Engineer: The binder covers a surface where a helical stretch of the target runs beside exposed strand residues. The target is a bacterial DUF1330 domain-containing protein: MAAYFIAQYTVNNSDLYADYSAGAGPTLAQYGAELVAFDVGAETIEGTPPGPQTVIIKFDSTEKAKTWYNSPEYQAVVHKRLEATEGFSVISQSMNAGG

The starting design is an 81-residue minibinder: SVVNLEDLVESYLSAKNADEVRERIREIKRRYPNAFPMLMYAVLHRLKSRYPGVDIEIKRGLTDDELIEYVVEVVMKVKSQ

The two are predicted to dock like this:
């Protein structure tokens, strides 16, 4: 069952985030991930989001999303995103098998 | 402020030459500086998927300037197919 890594945040350190982005980008192809949204200025409809930058990455399963997140390649750079941003990330399971 | 990946790929494929591809890539870097590397790897992944007969390596450890030139190289390579 497909899964989505969903993150929304403010970028407080643009240069550090770019360093993360350069390291993280190759890991998506390596782990079969699909970048389905990268919106640097998502429009707020209601509520108070932690920030406007919204990232959605599709994986074939929750297991594959967690394998990517816990991979040595991604873990080598994730600290840059965590330091550069303030917000959240979650993994959401799709309602549909295979996505 | 969302980038449509397919429009971006088609914009590069429709460019007249390498210099025009390079300038269109530089425009993305100017507009989306923190997202730029991730967007370029997304372009490379899409090109790799779309052109499986072309040997496209997902290279790591590139500077921004090196990444720009690599994306230009890959775009020109697939256009020559």
């Amino acid at each position: 069952m497909a899964a989505y890594f969903i993150a929304q945040y403010t970028v407080n350190n643009s240069d550090l985030y770019a360093d993360y982005s350069a390291g993280a980008g190759p890991t998506l192809a390596q782990y079969g991930a699909e970048l389905v949204a990268f919106d640097v200025g998502a429009e707020t409809i209601e509520g108070t989001p932690p920030g406007p930058q919204t990232v959605i990455i599709k994986f074939d399963s929750t297991e594959k999303a967690k394998t990517w997140y816990n991979s040595p390649e991604y873990q080598a750079v994730v600290h840059k995103r965590l330091e550069a941003t303030e917000g959240f990330s979650v993994i959401s399971q799709s309602m549909n098998a295979g996505g | 402020s969302v980038v449509n990946l397919e429009d971006l790929v088609e914009s590069y494929l429709s460019a007249k030459n390498a210099d025009e591809v390079r300038e269109r890539i530089r425009e993305i870097k100017r507009r989306y500086p923190n997202a730029f590397p991730m967007l370029m790897y997304a372009v490379l992944h899409r090109l790799k998927s779309r052109y499986p007969g072309v040997d496209i390596e997902i290279k790591r450890g590139l500077t921004d300037d090196e990444l720009i030139e690599y994306v230009v190289e890959v775009v020109m390579k697939v256009k020559s197919q």

How do they meet?

Analyst: The binder's third helix lies across the target's Ser21 to Ala29 and reaches its strand residue Phe38, while binder loops touch the flanks. Every structure and change in binding here is a model's plausible estimate, never a measurement. Mutations always refer to the binder, and each design is compared with the best so far, the incumbent.

Engineer: Take Ser1Arg/Val2Arg/Val3Phe/Pro33Tyr. Ser1 makes a backbone hydrogen bond with target Val40, Val2 touches target Asp39, and Val3 and Pro33 only graze target Phe38 and Ala18.

Analyst: Predicted affinity holds about level, so the starting design stays. Arg2 forms a salt bridge with target Asp39 and Tyr33 hydrogen-bonds to target Asp15, but Arg1 and Phe3 have no lasting contacts. Gains and losses may cancel.

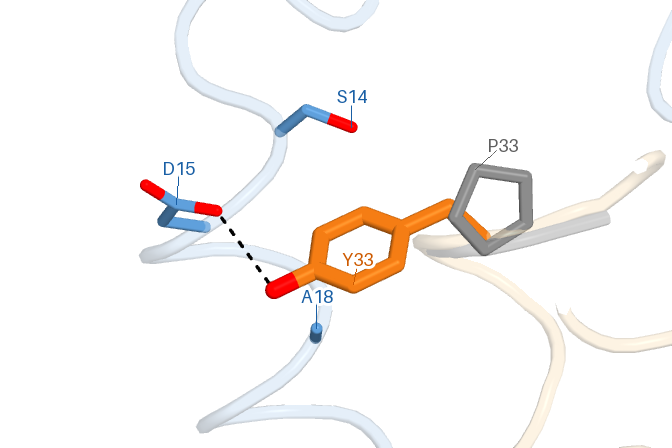
Pro33Tyr near target Ser14, Asp15 and Ala18, with the old side chain gray, the new one orange and target residues blue. Throughout, dashed lines are the polar contacts of just the one model drawn; a bond that most other predictions lack is treated as absent in the text.

Engineer: What about Ala42Ile? This third-helix alanine just brushes target Leu35.

Analyst: Predicted affinity falls sharply, and no reliable binding arrangement emerges. There may be too little room for a branched side chain.

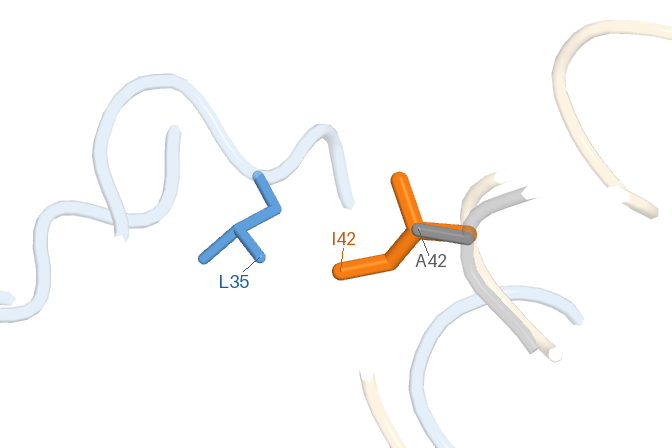
Ala42Ile beside target Leu35.

Engineer: And Asn34Pro/Ala35Val/Pro37Gly/His45Leu? In order, the old residues touch the target at Ser14 and Tyr17, at Phe38, at Ser21 and Ala22, and at Ala29.

Analyst: Predicted affinity falls. Val35 adds target Tyr17 and Leu45 adds target Leu28, while Gly37 trades its packing for a backbone hydrogen bond to target Ser21. This design cannot show which mutation is responsible.

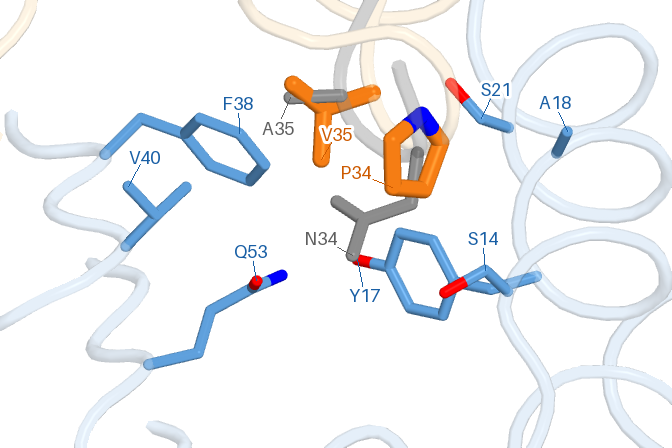
Asn34Pro and Ala35Val with target Ser14, Tyr17, Ser21 and Phe38.

Engineer: Then Ala35Val alone, at the loop alanine resting on target Phe38?

Analyst: Here too predicted affinity falls. Valine touches both Tyr17 and Phe38 of the target, so added contact is no guarantee. Its branching may crowd the site or strain the loop.

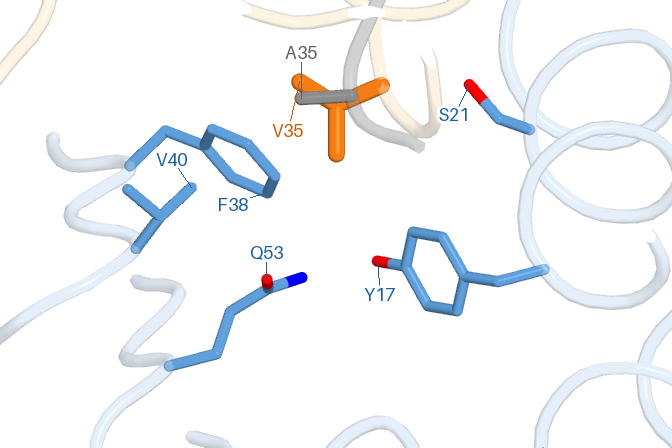
Ala35Val near target Tyr17 and Phe38.

Engineer: Try Met38Leu. In the third helix, the methionine lies against target Ser21, Ala24, Gly25, Leu28 and Phe38.

Analyst: Predicted affinity rises, making this the incumbent. Leucine keeps target Ser21, Ala24 and Leu28. Binder Val3 now packs against target Phe38, and binder Asn34 gains target Ala18 and a hydrogen bond to Ser14. A shorter, less flexible side chain may let the surfaces settle together.

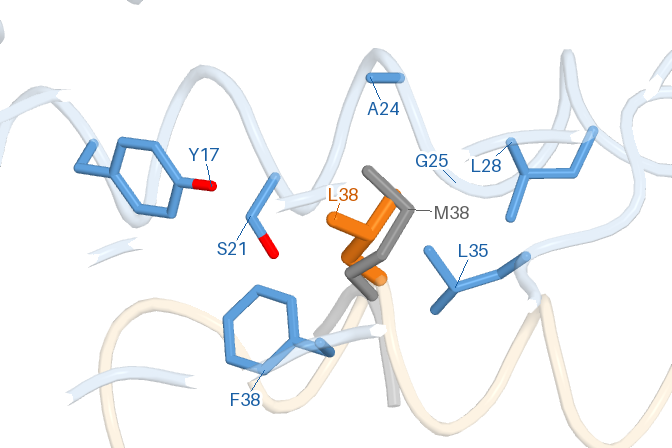
Met38Leu among target Ser21, Ala24, Gly25, Leu28 and Phe38.

Engineer: What does His45Tyr do? In this incumbent, the histidine touches target Leu28, Ala29 and Gly32 through Glu34, and hydrogen-bonds to the Ala33 backbone.

Analyst: It brings a steep fall in predicted affinity. The binder docks differently, with Tyr45 at target Ser14, Tyr17 and Gln53. The larger ring probably cannot fit where the target's helix ends.

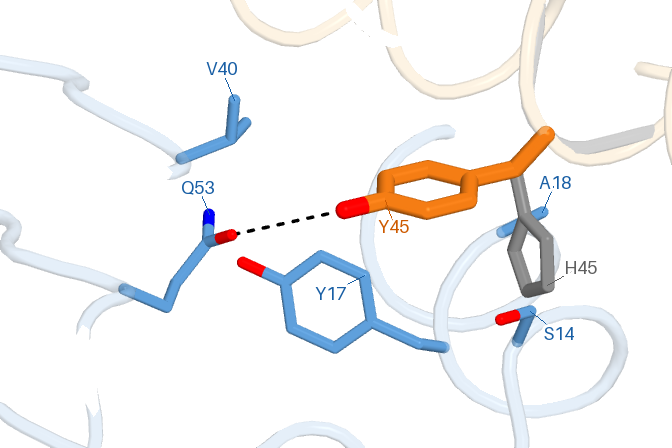
His45Tyr with target Ser14, Tyr17 and Gln53, the old binder laid onto the new pose.

Engineer: Consider Asn34Ala. This loop asparagine hydrogen-bonds to target Ser14 and touches Tyr17 and Ala18 there.

Analyst: Predicted affinity is essentially unchanged, and the incumbent stays. Alanine still touches target Ser14 and keeps the backbone hydrogen bond to target Ser21. The amide seems dispensable.

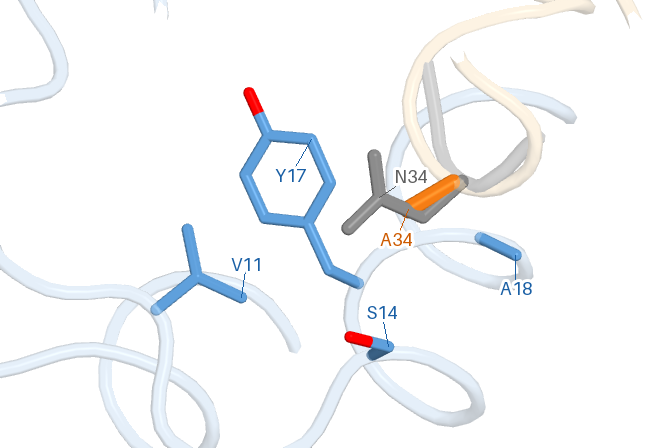
Asn34Ala near target Ser14, Tyr17 and Ala18.

Engineer: How about His45Ile, replacing the ring that spans target Leu28 to Glu34?

Analyst: Predicted affinity falls a long way. Isoleucine reaches only target Leu28 and Ala29, and the hydrogen bond disappears. Binder Val3, Asn34 and Leu38 lose contacts too, though Leu38 picks up target Phe38. Hydrophobic bulk apparently cannot replace histidine's shape and polarity.

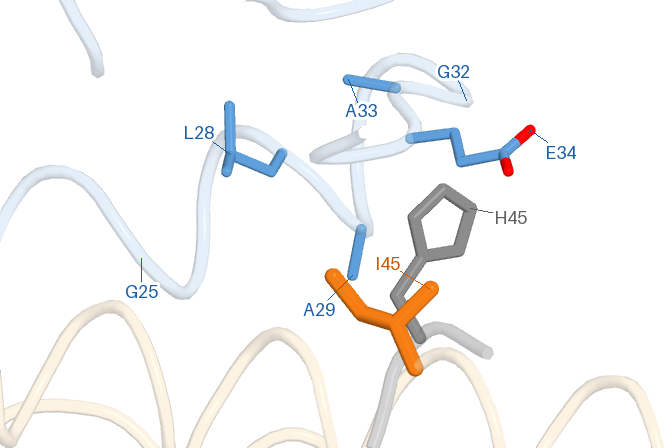
His45Ile with target Leu28, Ala29, Gly32, Ala33 and Glu34.

Engineer: And Val2Ala, where the binder's N-terminal tail touches target Asp39?

Analyst: Predicted affinity rises, and Ala2 joins Leu38 in the incumbent. Alanine touches the same aspartate, so the contacts don't explain the gain. Perhaps less hydrophobic bulk suits a charged neighbour.

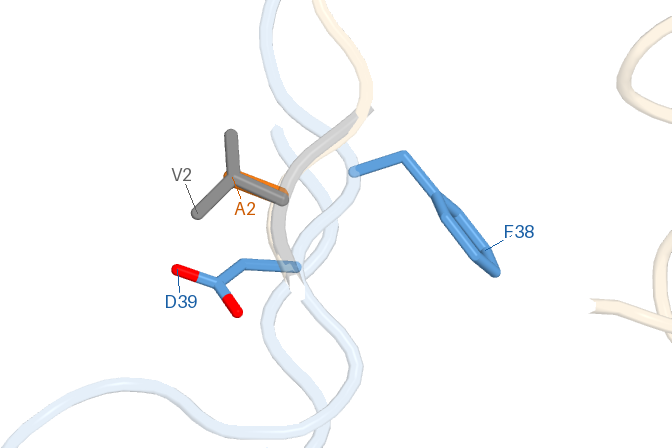
Val2Ala beside target Phe38 and Asp39.

Engineer: What of Asn34Gly, removing the side chain that meets target Ser14, Tyr17 and Ala18?

Analyst: That produces a fall in predicted affinity. Only the backbone bond to target Ser21 survives at this position, and binder Leu38 and His45 lose some packing. Since alanine is tolerated, glycine may remove a useful minimum of contact or loosen the loop.

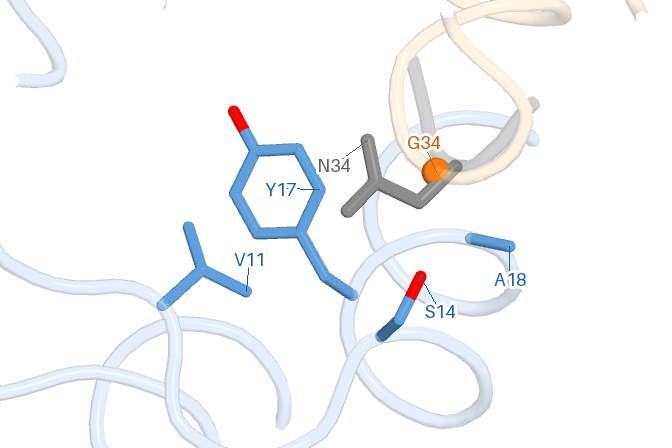
Asn34Gly near target Ser14, Tyr17 and Ala18.

Engineer: Take Ala2Leu/Leu5Val/Leu38Val/Ile58Asp. On the target, Ala2 meets Asp39, Leu5 grazes Leu35, Leu38 covers Ser21, Ala24 and Leu28, and Ile58 covers Pro26 and Ala29.

Analyst: Predicted affinity falls. Leu2 adds target Ala37 and Val5 settles on target Leu35, but Val38 misses target Ala24 and Leu28, and Asp58 merely skims target Ala29. Lost hydrophobic cover is a plausible cause, though no mutation is isolated.

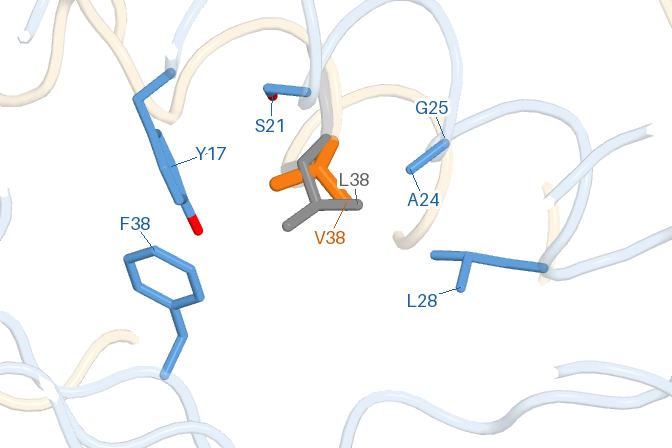
Leu38Val among target Ser21, Ala24, Gly25 and Leu28.

Engineer: Now Leu39Trp? This third-helix leucine sits against target Phe38.

Analyst: Predicted affinity falls with the larger ring. Tryptophan keeps that contact and binder Tyr32 gains it, but binder Ser1 and Val3 lose their backbone hydrogen bonds to target Val40 and Phe38. The bulk likely pushes the tail off the strand.

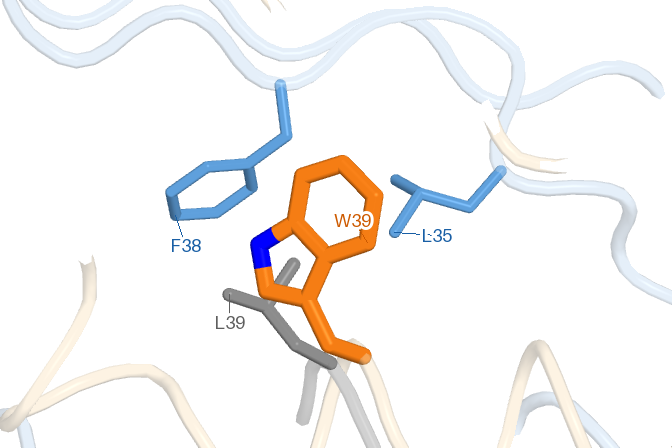
Leu39Trp beside target Leu35 and Phe38.

Engineer: What about Asn34Gln/Ala35Leu/Leu39Val/Ile58Gly? Asn34 meets the target around Ser14, Ala35 and Leu39 share target Phe38, and Ile58 covers target Pro26 and Ala29.

Analyst: The fall in predicted affinity is large, with no dependable placement from which to read contacts. Enlarging Ala35 is one suspect, given the valine result, but any of these could contribute.

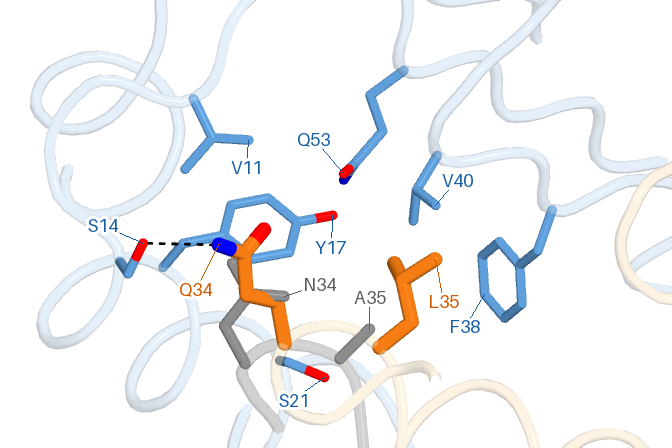
Asn34Gln and Ala35Leu with target Ser14, Tyr17, Ser21 and Phe38.

Engineer: And Val3Leu/Pro37Ala/Leu39Ile/Ser49Lys? Val3 and Leu39 touch target Phe38, Pro37 touches target Ser21 and Ala22, and Ser49 has no regular partner.

Analyst: Predicted affinity rises, and all these mutations enter the incumbent. Leu3, Ala37 and Ile39 keep their predecessors' contacts, while Lys49 forms a salt bridge with target Glu34. Binder Leu5 also gains target Leu35, and binder Tyr32 gains target Phe38. Charge pairing and snugger packing may both help, but the credit belongs to the set.

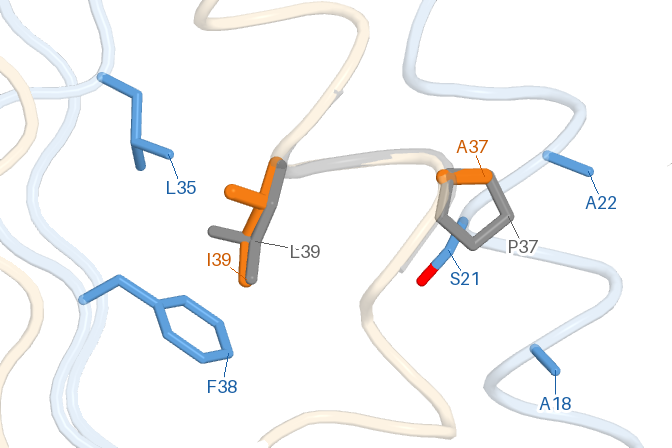
Pro37Ala and Leu39Ile with target Ser21, Ala22, Leu35 and Phe38.

Engineer: Try His45Thr. The histidine still spans the end of the target's helix and bonds to its Ala33 backbone.

Analyst: Predicted affinity falls. Threonine touches only target Ala29, and binder Arg46 loses its hydrogen bond to the backbone of target Leu35. Though polar, threonine is probably too short to stand in for the ring.

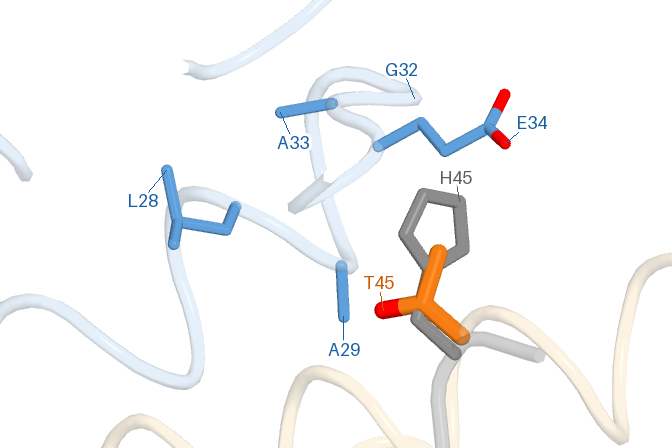
His45Thr with target Leu28, Ala29, Ala33 and Glu34.

Engineer: Consider Leu3Ile/Ala35Val/His45Leu/Arg46Lys. Leu3 and Ala35 touch target Phe38, His45 bonds to target Ala33, and Arg46 pairs with target Glu34 and the Leu35 backbone.

Analyst: Predicted affinity falls heavily. Ile3 keeps its contacts and Val35 adds target Tyr17, but Leu45 retains only target Leu28 and Ala29, and Lys46 finds no stable partner. Losing those polar links probably matters, although Ala35Val is also unfavorable alone.

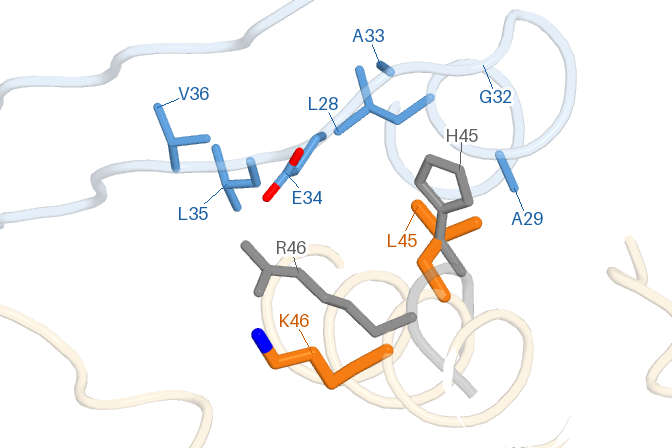
His45Leu and Arg46Lys with target Leu28, Ala29, Ala33, Glu34 and Leu35.

Engineer: What does Ile58Leu do? This loop isoleucine lies on target Pro26 and Ala29.

Analyst: Despite the similar chemistry, predicted affinity falls. Leucine keeps target Ala29 but loses Pro26, suggesting that isoleucine's branch near the backbone supplies the fit.

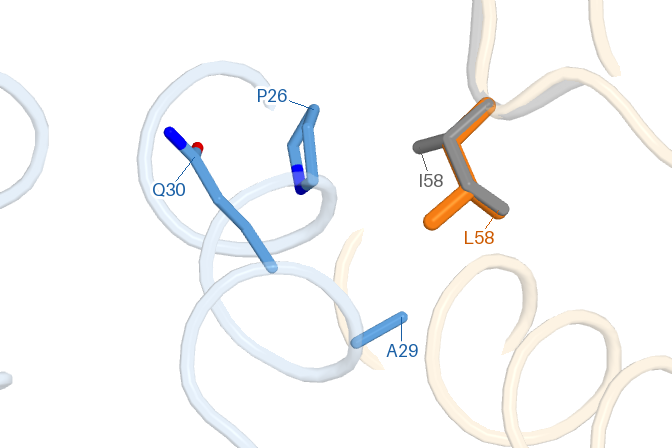
Ile58Leu near target Pro26, Ala29 and Gln30.

Engineer: And Ile39Phe, at the isoleucine facing target Phe38?

Analyst: Again predicted affinity falls. Phenylalanine touches target Leu35 and Phe38, but binder Leu3, Leu5 and Tyr32 lose their packing on those residues. Like tryptophan, it seems to displace its neighbours.

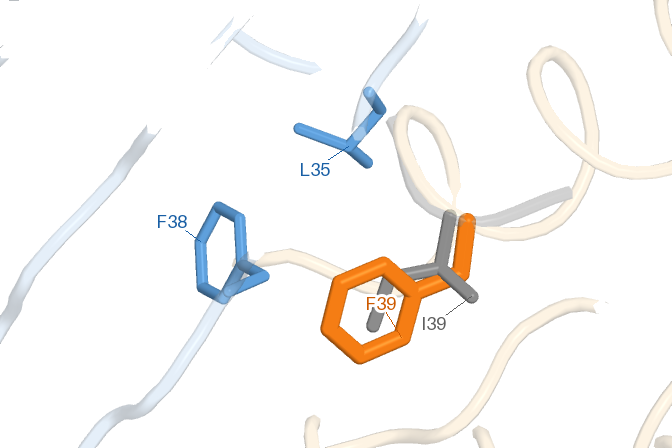
Ile39Phe beside target Leu35 and Phe38.

Engineer: How about Ala2Ile/Ala35Thr/Ala37Asp/His45Leu? The alanines touch the target at Asp39, at Phe38, and at Ser21 and Ala22, and His45 bonds to target Ala33.

Analyst: Predicted affinity falls steeply, and the binder has no trustworthy position on the target. Enlarging small contact residues while removing the histidine plausibly spoils the fit, but the effects cannot be separated.

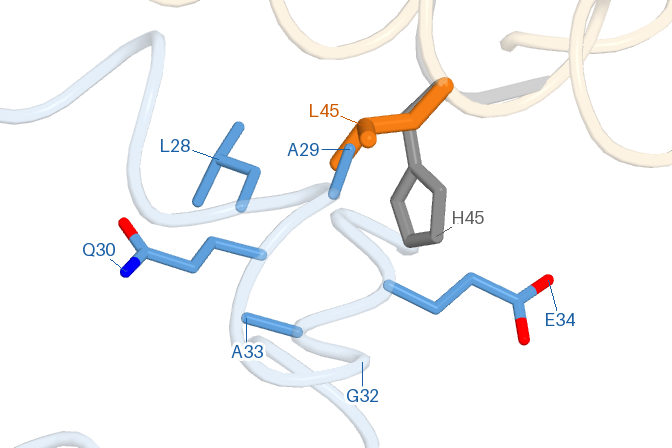
His45Leu with target Leu28, Ala29, Ala33 and Glu34, the variant laid onto the earlier design's pose.

Engineer: Which design comes out best overall?

Analyst: The one carrying Val2Ala/Val3Leu/Pro37Ala/Met38Leu/Leu39Ile/Ser49Lys. Its predicted affinity is far above that of the start, and its interface is modelled with confidence. Its sequence is: SALNLEDLVESYLSAKNADEVRERIREIKRRYPNAFALIMYAVLHRLKKRYPGVDIEIKRGLTDDELIEYVVEVVMKVKSQ

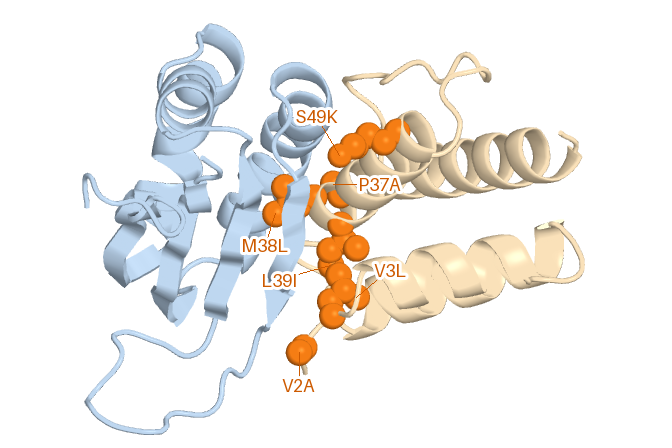
The final complex, with the target pale blue, the binder pale orange and side chains that differ from the start as orange spheres.

Engineer: So what does this target want from a binder?

Analyst: The predictions favor closely fitted aliphatic side chains: binder Leu38 against target Ser21, Ala24 and Leu28, and binder Ile58 against target Pro26 and Ala29. Around target Phe38, they favor a medium aliphatic residue at binder position 39, leaving room for the tail's backbone to pair with the strand.

Where the target's helix ends, they favor binder His45, which combines broad packing with a hydrogen bond to the target's Ala33 backbone. Nearby, binder Arg46 and Lys49 pair with target Glu34, though neither is tested alone.

Alanine is preferred to valine at binder positions 2 and 35 and to isoleucine at 42, while position 34 accepts asparagine or alanine. The predictions argue against replacing His45, glycine at 34, aromatic rings at 39, and added bulk that gains a contact at its neighbours' expense.